# Side-chain swaps in a minibinder against UPF0738 protein NG54_10850

The target was UPF0738 protein NG54_10850 from Heyndrickxia ginsengihumi.

Target sequence: MRTKIMLNQSEVLENSLELYCDQPIAFSQLRPAGRMLVDSDECSFVYLTEDDKEYTYLYLPTEIWHDLQQALKHHKNVVAVSKNERLELLDFHEEMDYLISNIEGNSNYGEEFVAKVEAIFLAKTNE

Starting binder sequence: SIERLYLIVILTLLARKIAARLEGRSASGSVRVEGEENLVIRWTAEPAEKGRYRIVFTVENDGETQVVTRFVLARPQ

Modelled complex:
Amino acid sequence: MRTKIMLNQSEVLENSLELYCDQPIAFSQLRPAGRMLVDSDECSFVYLTEDDKEYTYLYLPTEIWHDLQQALKHHKNVVAVSKNERLELLDFHEEMDYLISNIEGNSNYGEEFVAKVEAIFLAKTNE
Amino acid sequence: SIERLYLIVILTLLARKIAARLEGRSASGSVRVEGEENLVIRWTAEPAEKGRYRIVFTVENDGETQVVTRFVLARPQ
Repeated sequence: MRTKIMLNQSEVLENSLELYCDQPIAFSQLRPAGRMLVDSDECSFVYLTEDDKEYTYLYLPTEIWHDLQQALKHHKNVVAVSKNERLELLDFHEEMDYLISNIEGNSNYGEEFVAKVEAIFLAKTNE
Repeated sequence: SIERLYLIVILTLLARKIAARLEGRSASGSVRVEGEENLVIRWTAEPAEKGRYRIVFTVENDGETQVVTRFVLARPQ
């Protein structure tokens, strides 16, 4: 059985984006894997973390996507936080850029999911 | 049998690895997963539109077979 952690709350700070979970998490026991993927059924990005045995999946659901877009736009360091434990999400910007590019116009992800990603992360800057 | 999320992770990471190595060529292969004795993943990959590879996975697990297709960008670094 694999552990899923919902990072459903966030806060945009001057130099970082902090991501939070409703439950206490021992982030000091996890290592960032530097890889992300998509769970389109949950309409979520997923960041992989690991220990010596298995992956732990950090879900980034639509509730925080506006803050994710701000962090990408302003190059903020993205950090998962629980109590006093912090986990920097290594390679987050590179991985998100790859995923957004791979999702754009890619009907294999489903039209509704693709439209949501394009609307938030690829919105026109025609102003 | 293998959890679906874990299979998705395996196939996603494998697809990116394949796409990064083929340099525009078509190829095929197979892989087994440590700890999953009855799991065999066979794959074929060919170039597709917009810089993507079309990768078809045939996943055999305990006599059951499923086919999964992915379109992934070749990300060099």

All structures and binding changes described here were computed, and none was measured.

## The binder's loop, helix and strands

L73Y was predicted to diminish binding greatly. In a binder loop, leucine had rested against target S101 and N102, with a backbone hydrogen bond to N102. Tyrosine kept that bond and added one to target Y98, but its packing shifted from S101 to Y98. The rigid ring may have fitted poorly against this target helix.

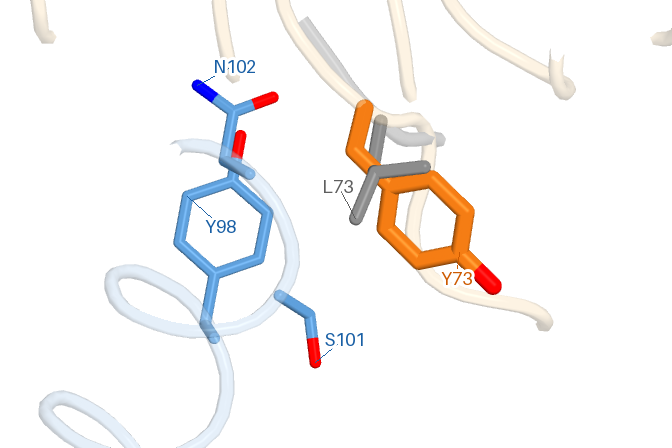
L73Y is shown near target Y98, S101 and N102, with the old side chain gray, the new one orange and target residues blue. In every panel, a dashed line is a polar contact in that particular model; only those that persist from model to model count as bonds in the text.

With V9F/R52I, computed binding went down sharply, and the binder could not be placed reliably. V9, in the binder helix, had lain against target L37, L48, Y55 and Y57, while R52, on the third strand, had hydrogen-bonded to the backbone of target S101, N102 and E104. Crowding by phenylalanine or the loss of arginine's hydrogen-bond donors could have been responsible.

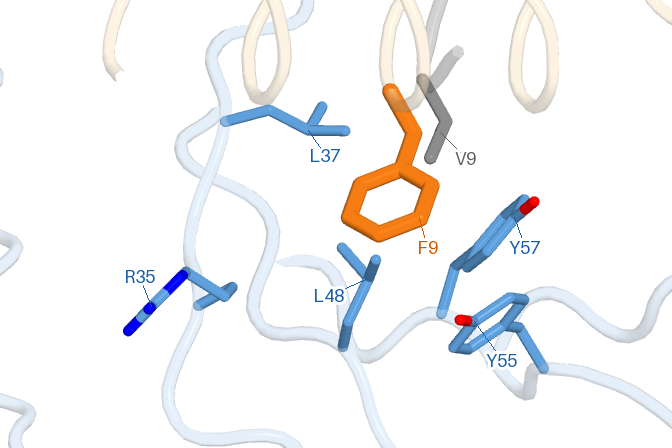
V9F is shown with target L37, L48, Y55 and Y57.

Predicted binding was weaker for E3D/V9I. Binder position 3 only grazed the target's N-terminus with either acid. Isoleucine at position 9 still met target L37, L48 and Y57 but lost Y55, hinting at a fit sensitive to shape, although neither swap was isolated.

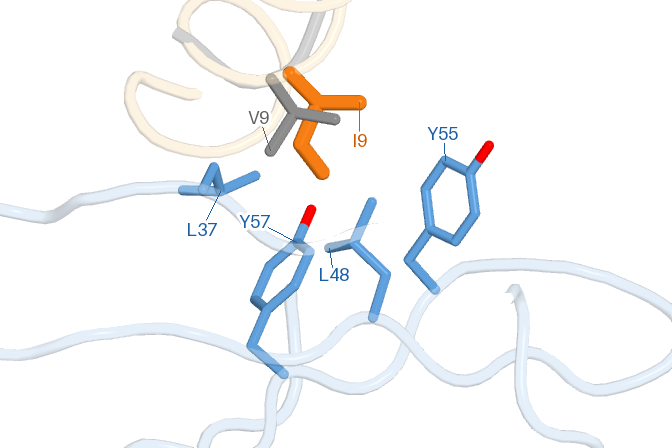
V9I is shown beside target L37, L48, Y55 and Y57.

R52Y/F71N had a strongly negative predicted effect. Binder Y52 preserved the hydrogen bonds to the target backbone and added packing on N106. On the binder's fourth strand, N71 kept a backbone bond to target N106 but lost phenylalanine's backbone bond to N102 and its packing on N108. Either the missing ring or the missing positive charge may have mattered.

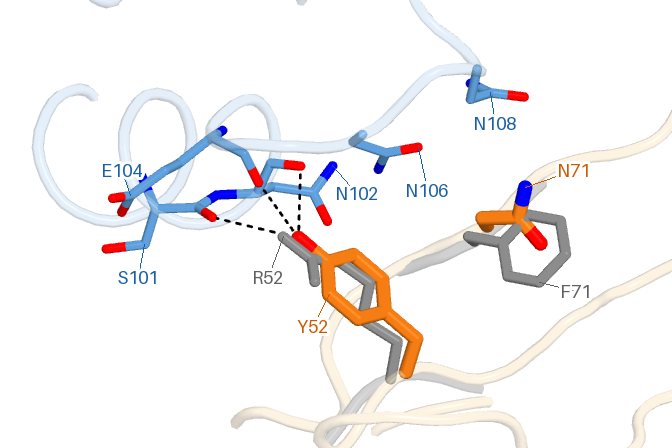
R52Y and F71N appear with target S101, N102, E104, N106 and N108.

R75E was predicted to be severely damaging, and no dependable binding arrangement emerged. The binder's loop arginine had only brushed target Y98, but the same target helix carries the acidic E94 and E95. Repulsion of the new glutamate was a plausible cause.

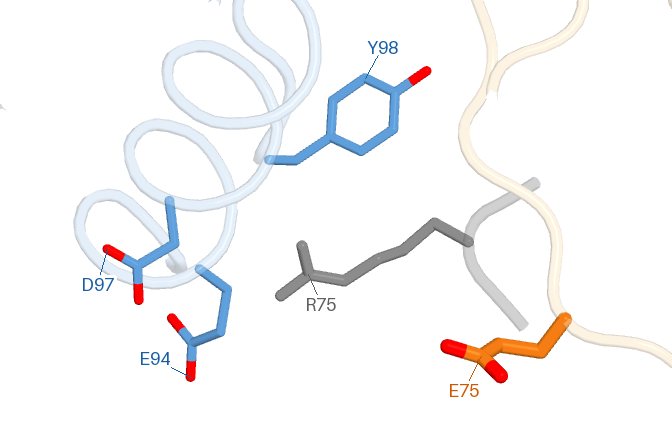
R75E, laid onto the earlier design's pose, is shown near target E94, D97 and Y98.

## The binder helix on the target's strands

I8L was predicted to boost binding. Isoleucine had made no lasting contact from the binder helix, whereas leucine reached target L37 and D39. Binder R4 also gained a salt bridge to D39 and binder T12 settled against L37, although binder Y6 left target Y55. Branching farther from the backbone probably let leucine meet the target surface better. This variant became the parent sequence.

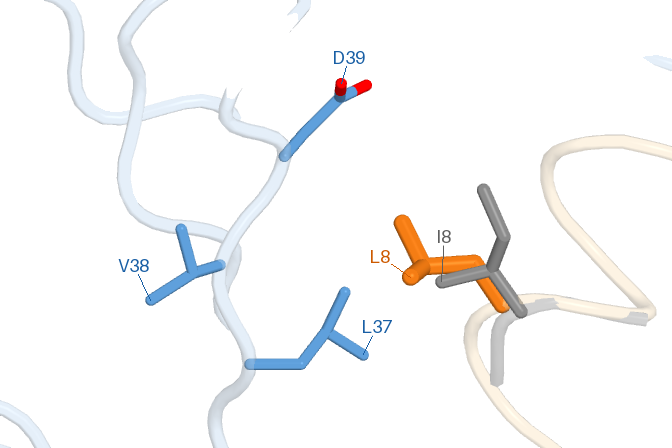
I8L is shown with target L37, V38 and D39.

Computed binding went down with R4W/Q77W. Binder R4 had formed salt bridges with target D39 and D41, while W4 held no stable contact, and W77 at the binder's C-terminus scarcely reached target R35. The packing of binder L8 on D39 and T12 on L37 also disappeared. Losing the charge pairs was a likely contributor.

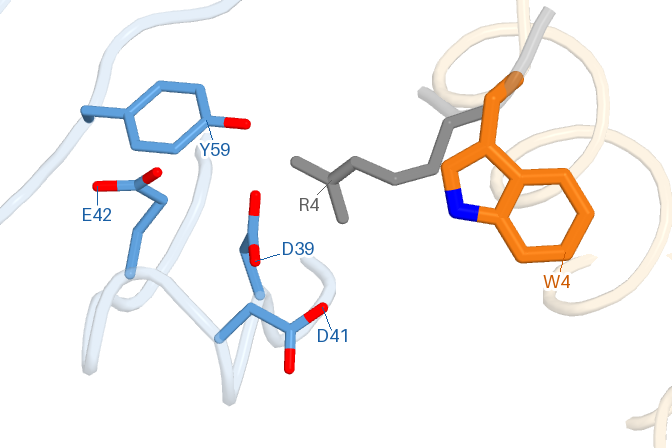
R4W is shown near target D39, D41, E42 and Y59.

V9E was predicted to be tolerated, with little change in binding. Binder V9 had packed against target L48, Y55 and Y57. Glutamate lay against L37 and Y57 and hydrogen-bonded to Y57, which perhaps offset the cost of placing a charge on a largely hydrophobic patch. The parent sequence kept valine.

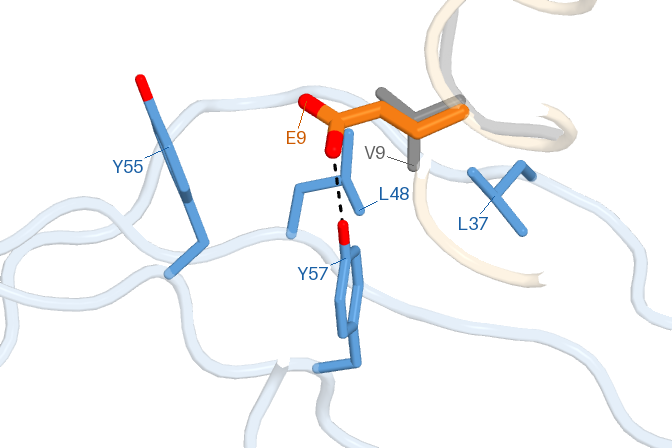
V9E appears with target L37, L48, Y55 and Y57.

For L5I/F71Y, the predicted effect was positive. In the binder helix, I5 retained leucine's contacts with target K4 and Y57 but not Y59, and binder Y6 regained Y55. Binder Y71 kept an aromatic ring on target N108, while its backbone bonds shifted from N102 and N106 to N106 and N108. These small rearrangements did not reveal which swap helped. Both entered the parent sequence.

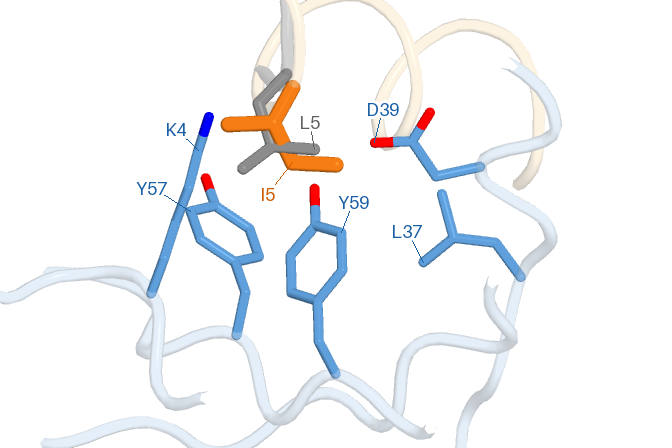
L5I is shown with target K4, L37, D39, Y57 and Y59.

I5V/R52G was predicted to diminish binding. Binder V5 touched target K4 and Y57 just as isoleucine had. Glycine, lacking a side chain, gave up all of R52's hydrogen bonds, and the backbone bonds from binder T69 to target N108 and binder Y71 to N106 also went. The losses pointed toward position 52, without excluding a cost from valine.

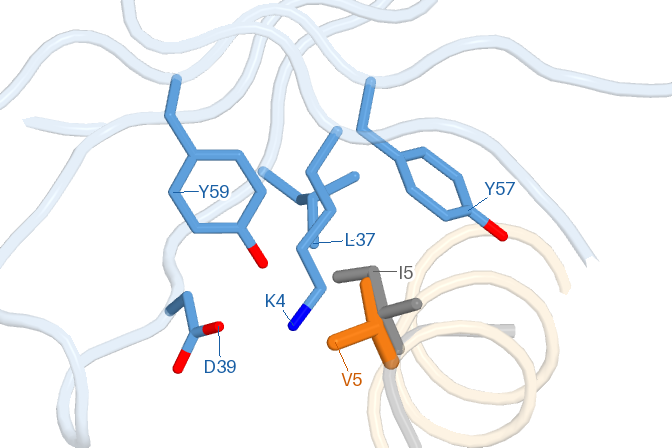
I5V is shown beside target K4, L37, D39, Y57 and Y59.

## The flanks of the interface

L73Q left predicted binding about the same and was not retained. The binder's backbone bonds to target Y98 and N102 survived. Glutamine packed on both residues and replaced leucine's packing on S101 with a hydrogen bond. A flexible side chain, polar or not, seemed to suit this site better than tyrosine had.

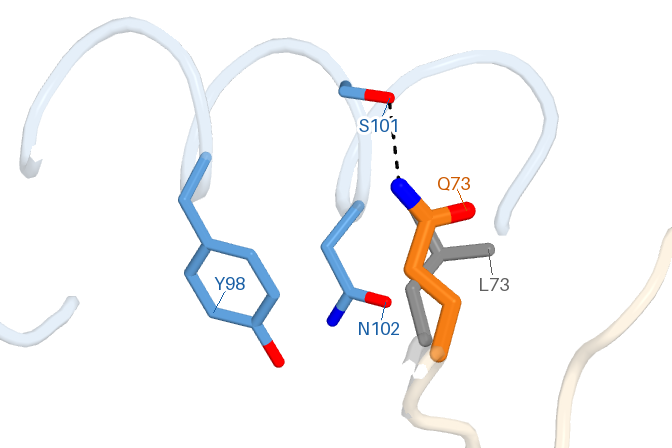
L73Q appears with target Y98, S101 and N102.

Computed binding hardly moved with Y6V. This binder helix position traded contact with target Y55 for R2, and binder R16 lost its hydrogen bond to the backbone of target M36. The ring appeared dispensable, though the parent sequence kept it.

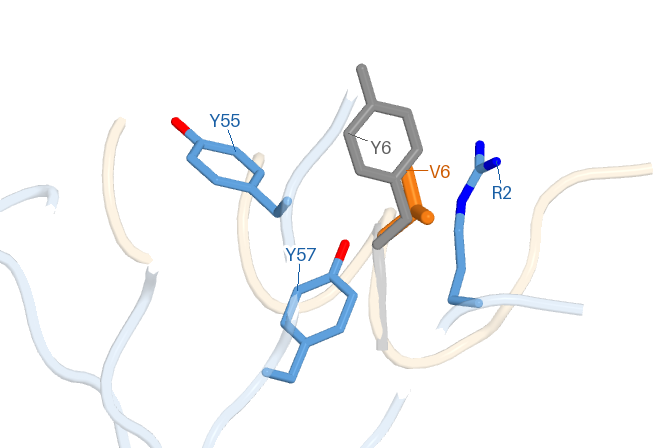
Y6V is shown near target R2, Y55 and Y57.

Predicted binding was weaker with E3W. Near the binder's N-terminus, glutamate had only skimmed target M1, and tryptophan found no steady partner. Binder Y6 lost target Y55, but that had also happened in tolerated variants, so the contacts did not explain the decline.

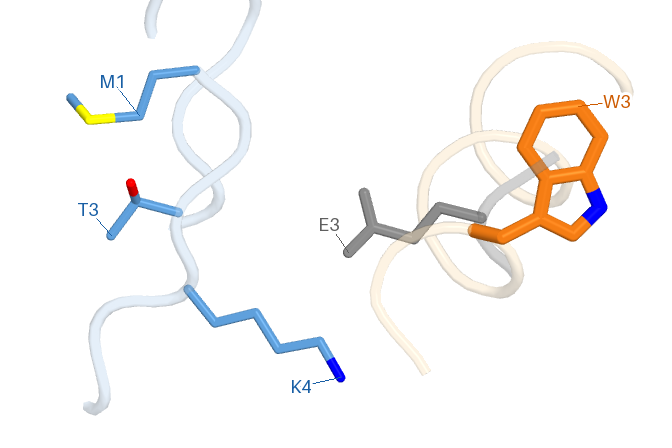
E3W is shown with target M1, T3 and K4.

R4Y/I5M was predicted to be highly damaging. Binder Y4 only grazed target D41, giving up arginine's salt bridges to D39 and D41. Binder M5 stayed on target Y57 but moved from K4 toward L37 and V46, and binder L8 lost D39. As with R4W/Q77W, the result suggested a need for positive charge at position 4, though methionine may have shared the cost.

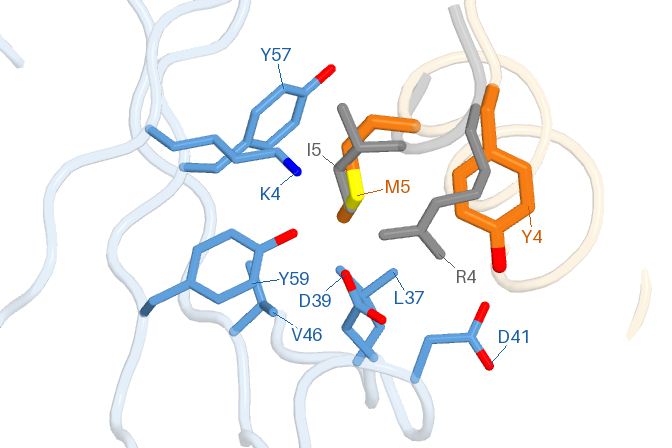
R4Y and I5M appear with target K4, L37, D39, D41, V46 and Y57.

The predicted effect of T69L/R75K was roughly neutral, and the parent sequence stood. Binder position 69, on the fourth strand, bonded to target N108 through its backbone, which leucine did equally well. Binder K75 kept arginine's salt bridge to target E95 and packing on Y98, while losing contact with E94 and proximity to the like-charged R35. Set beside R75E, this suggested that charge mattered more than which basic residue supplied it.

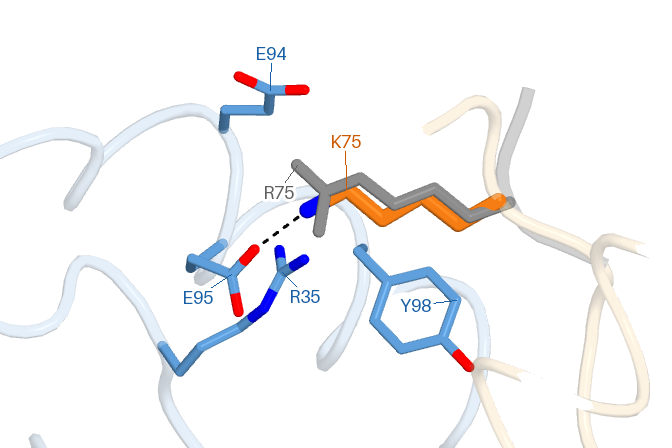
R75K is shown with target R35, E94, E95 and Y98.

## The target's tyrosine patch and the loop after N102

E3L/V9W made predicted binding much weaker. Binder L3 had no persistent contact. Binder W9 kept target L37 and Y57 but left L48 and Y55 for V38 and V46, hydrogen-bonding to the V38 backbone. Binder I5 and Y6 lost target K4 and Y55, respectively. The large ring may have displaced the helix, although the swap at position 3 could also have contributed.

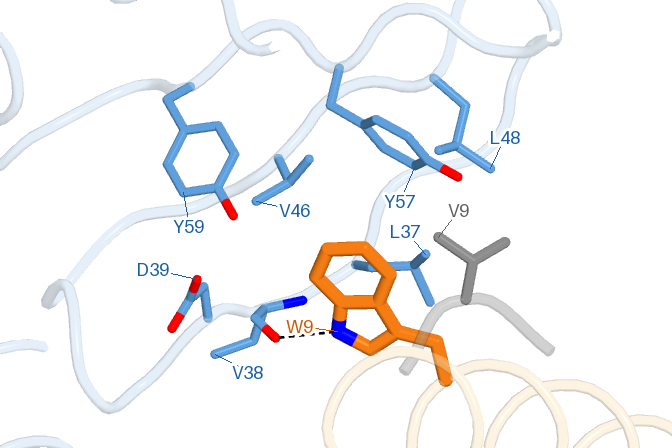
V9W is shown among target L37, V38, V46, L48 and Y57.

Computed binding went down with R52T. Threonine made no steady contact and was presumably too short to reach the backbone of target S101, N102 and E104. This single swap supported a role for binder R52 that the paired swaps had only suggested.

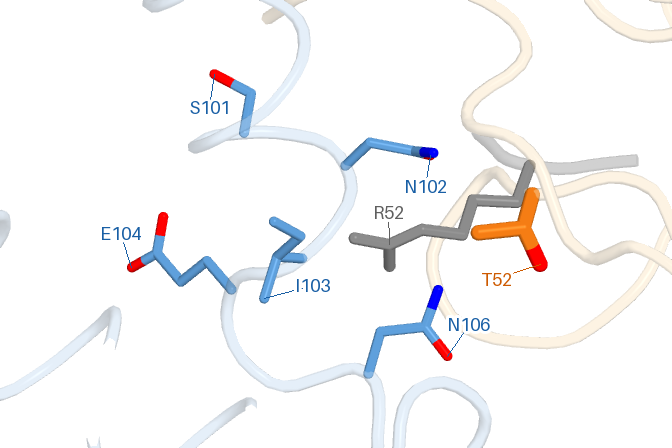
R52T appears near target S101, N102, E104 and N106.

V9E/A74P was predicted to be advantageous. Binder E9 gave up valine's contacts with target L37 and L48, stayed against Y55 and Y57, and hydrogen-bonded to Y57. Binder E3 gained a bond to the backbone of target R2, while binder L8 lost L37 and Y6 lost Y55. Neither alanine nor proline at binder position 74 held a target contact, but proline may have stiffened the loop between L73 and R75. V9E alone had been neutral in an earlier parent sequence, so the gain could have come from proline or from the combination. Both swaps were kept.

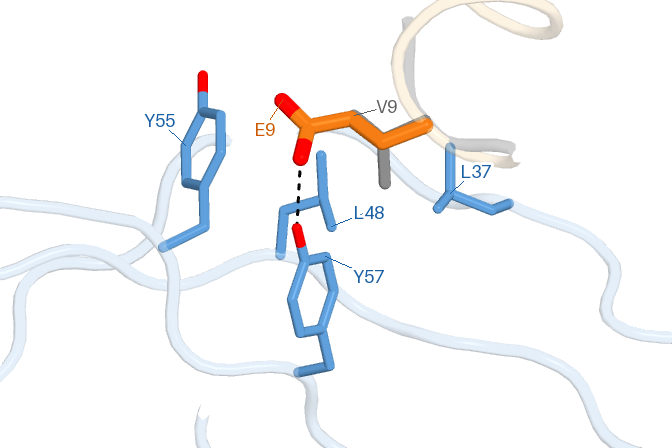
V9E is shown with target L37, L48, Y55 and Y57.

## What the predictions favor

The best design carried L5I, I8L, V9E, F71Y and A74P. Its modelled interface was confident, and its predicted binding was far stronger than that of the starting binder.

Final binder sequence: SIERIYLLEILTLLARKIAARLEGRSASGSVRVEGEENLVIRWTAEPAEKGRYRIVFTVENDGETQVVTRYVLPRPQ

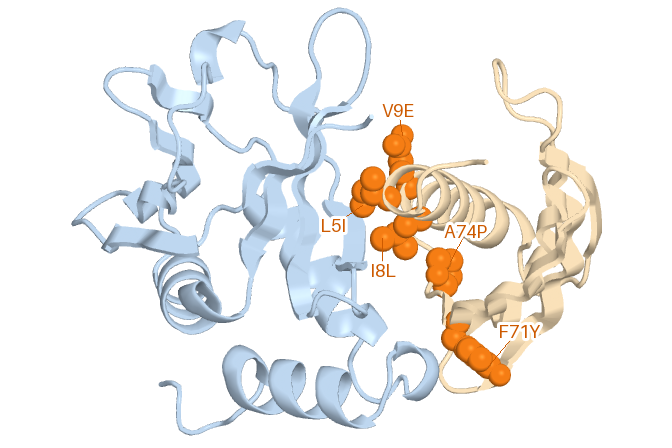
The whole final complex is shown with the target pale blue, the binder pale orange and side chains that differ from the start as orange spheres.

Along the binder helix, the predictions favored R4 opposite target D39 and D41, a medium-sized aliphatic residue at position 5 against K4 and Y57, and leucine at position 8 beside D39. Position 9 accepted valine or a glutamate that hydrogen-bonded to target Y57. Binder T12, L13 and R16 also met the target, at L37, R35 and M36/Y98 respectively, but were never varied.

On the other side of the interface, the predictions favored binder R52 reaching the target backbone at S101, N102 and E104, and an aromatic residue at position 71 against N108. They also favored leucine or glutamine at position 73, and arginine or lysine at position 75 near target E95. Proline at position 74 was favorable in combination with E9, while positions 6 and 69 tolerated the swaps tried.

The clearest predicted liabilities were an acid at binder position 75, tyrosine at 73, a short side chain at 52 and tryptophan at 3. Aromatic residues at positions 4 and 9 also accompanied weaker predicted binding, though always alongside a second swap.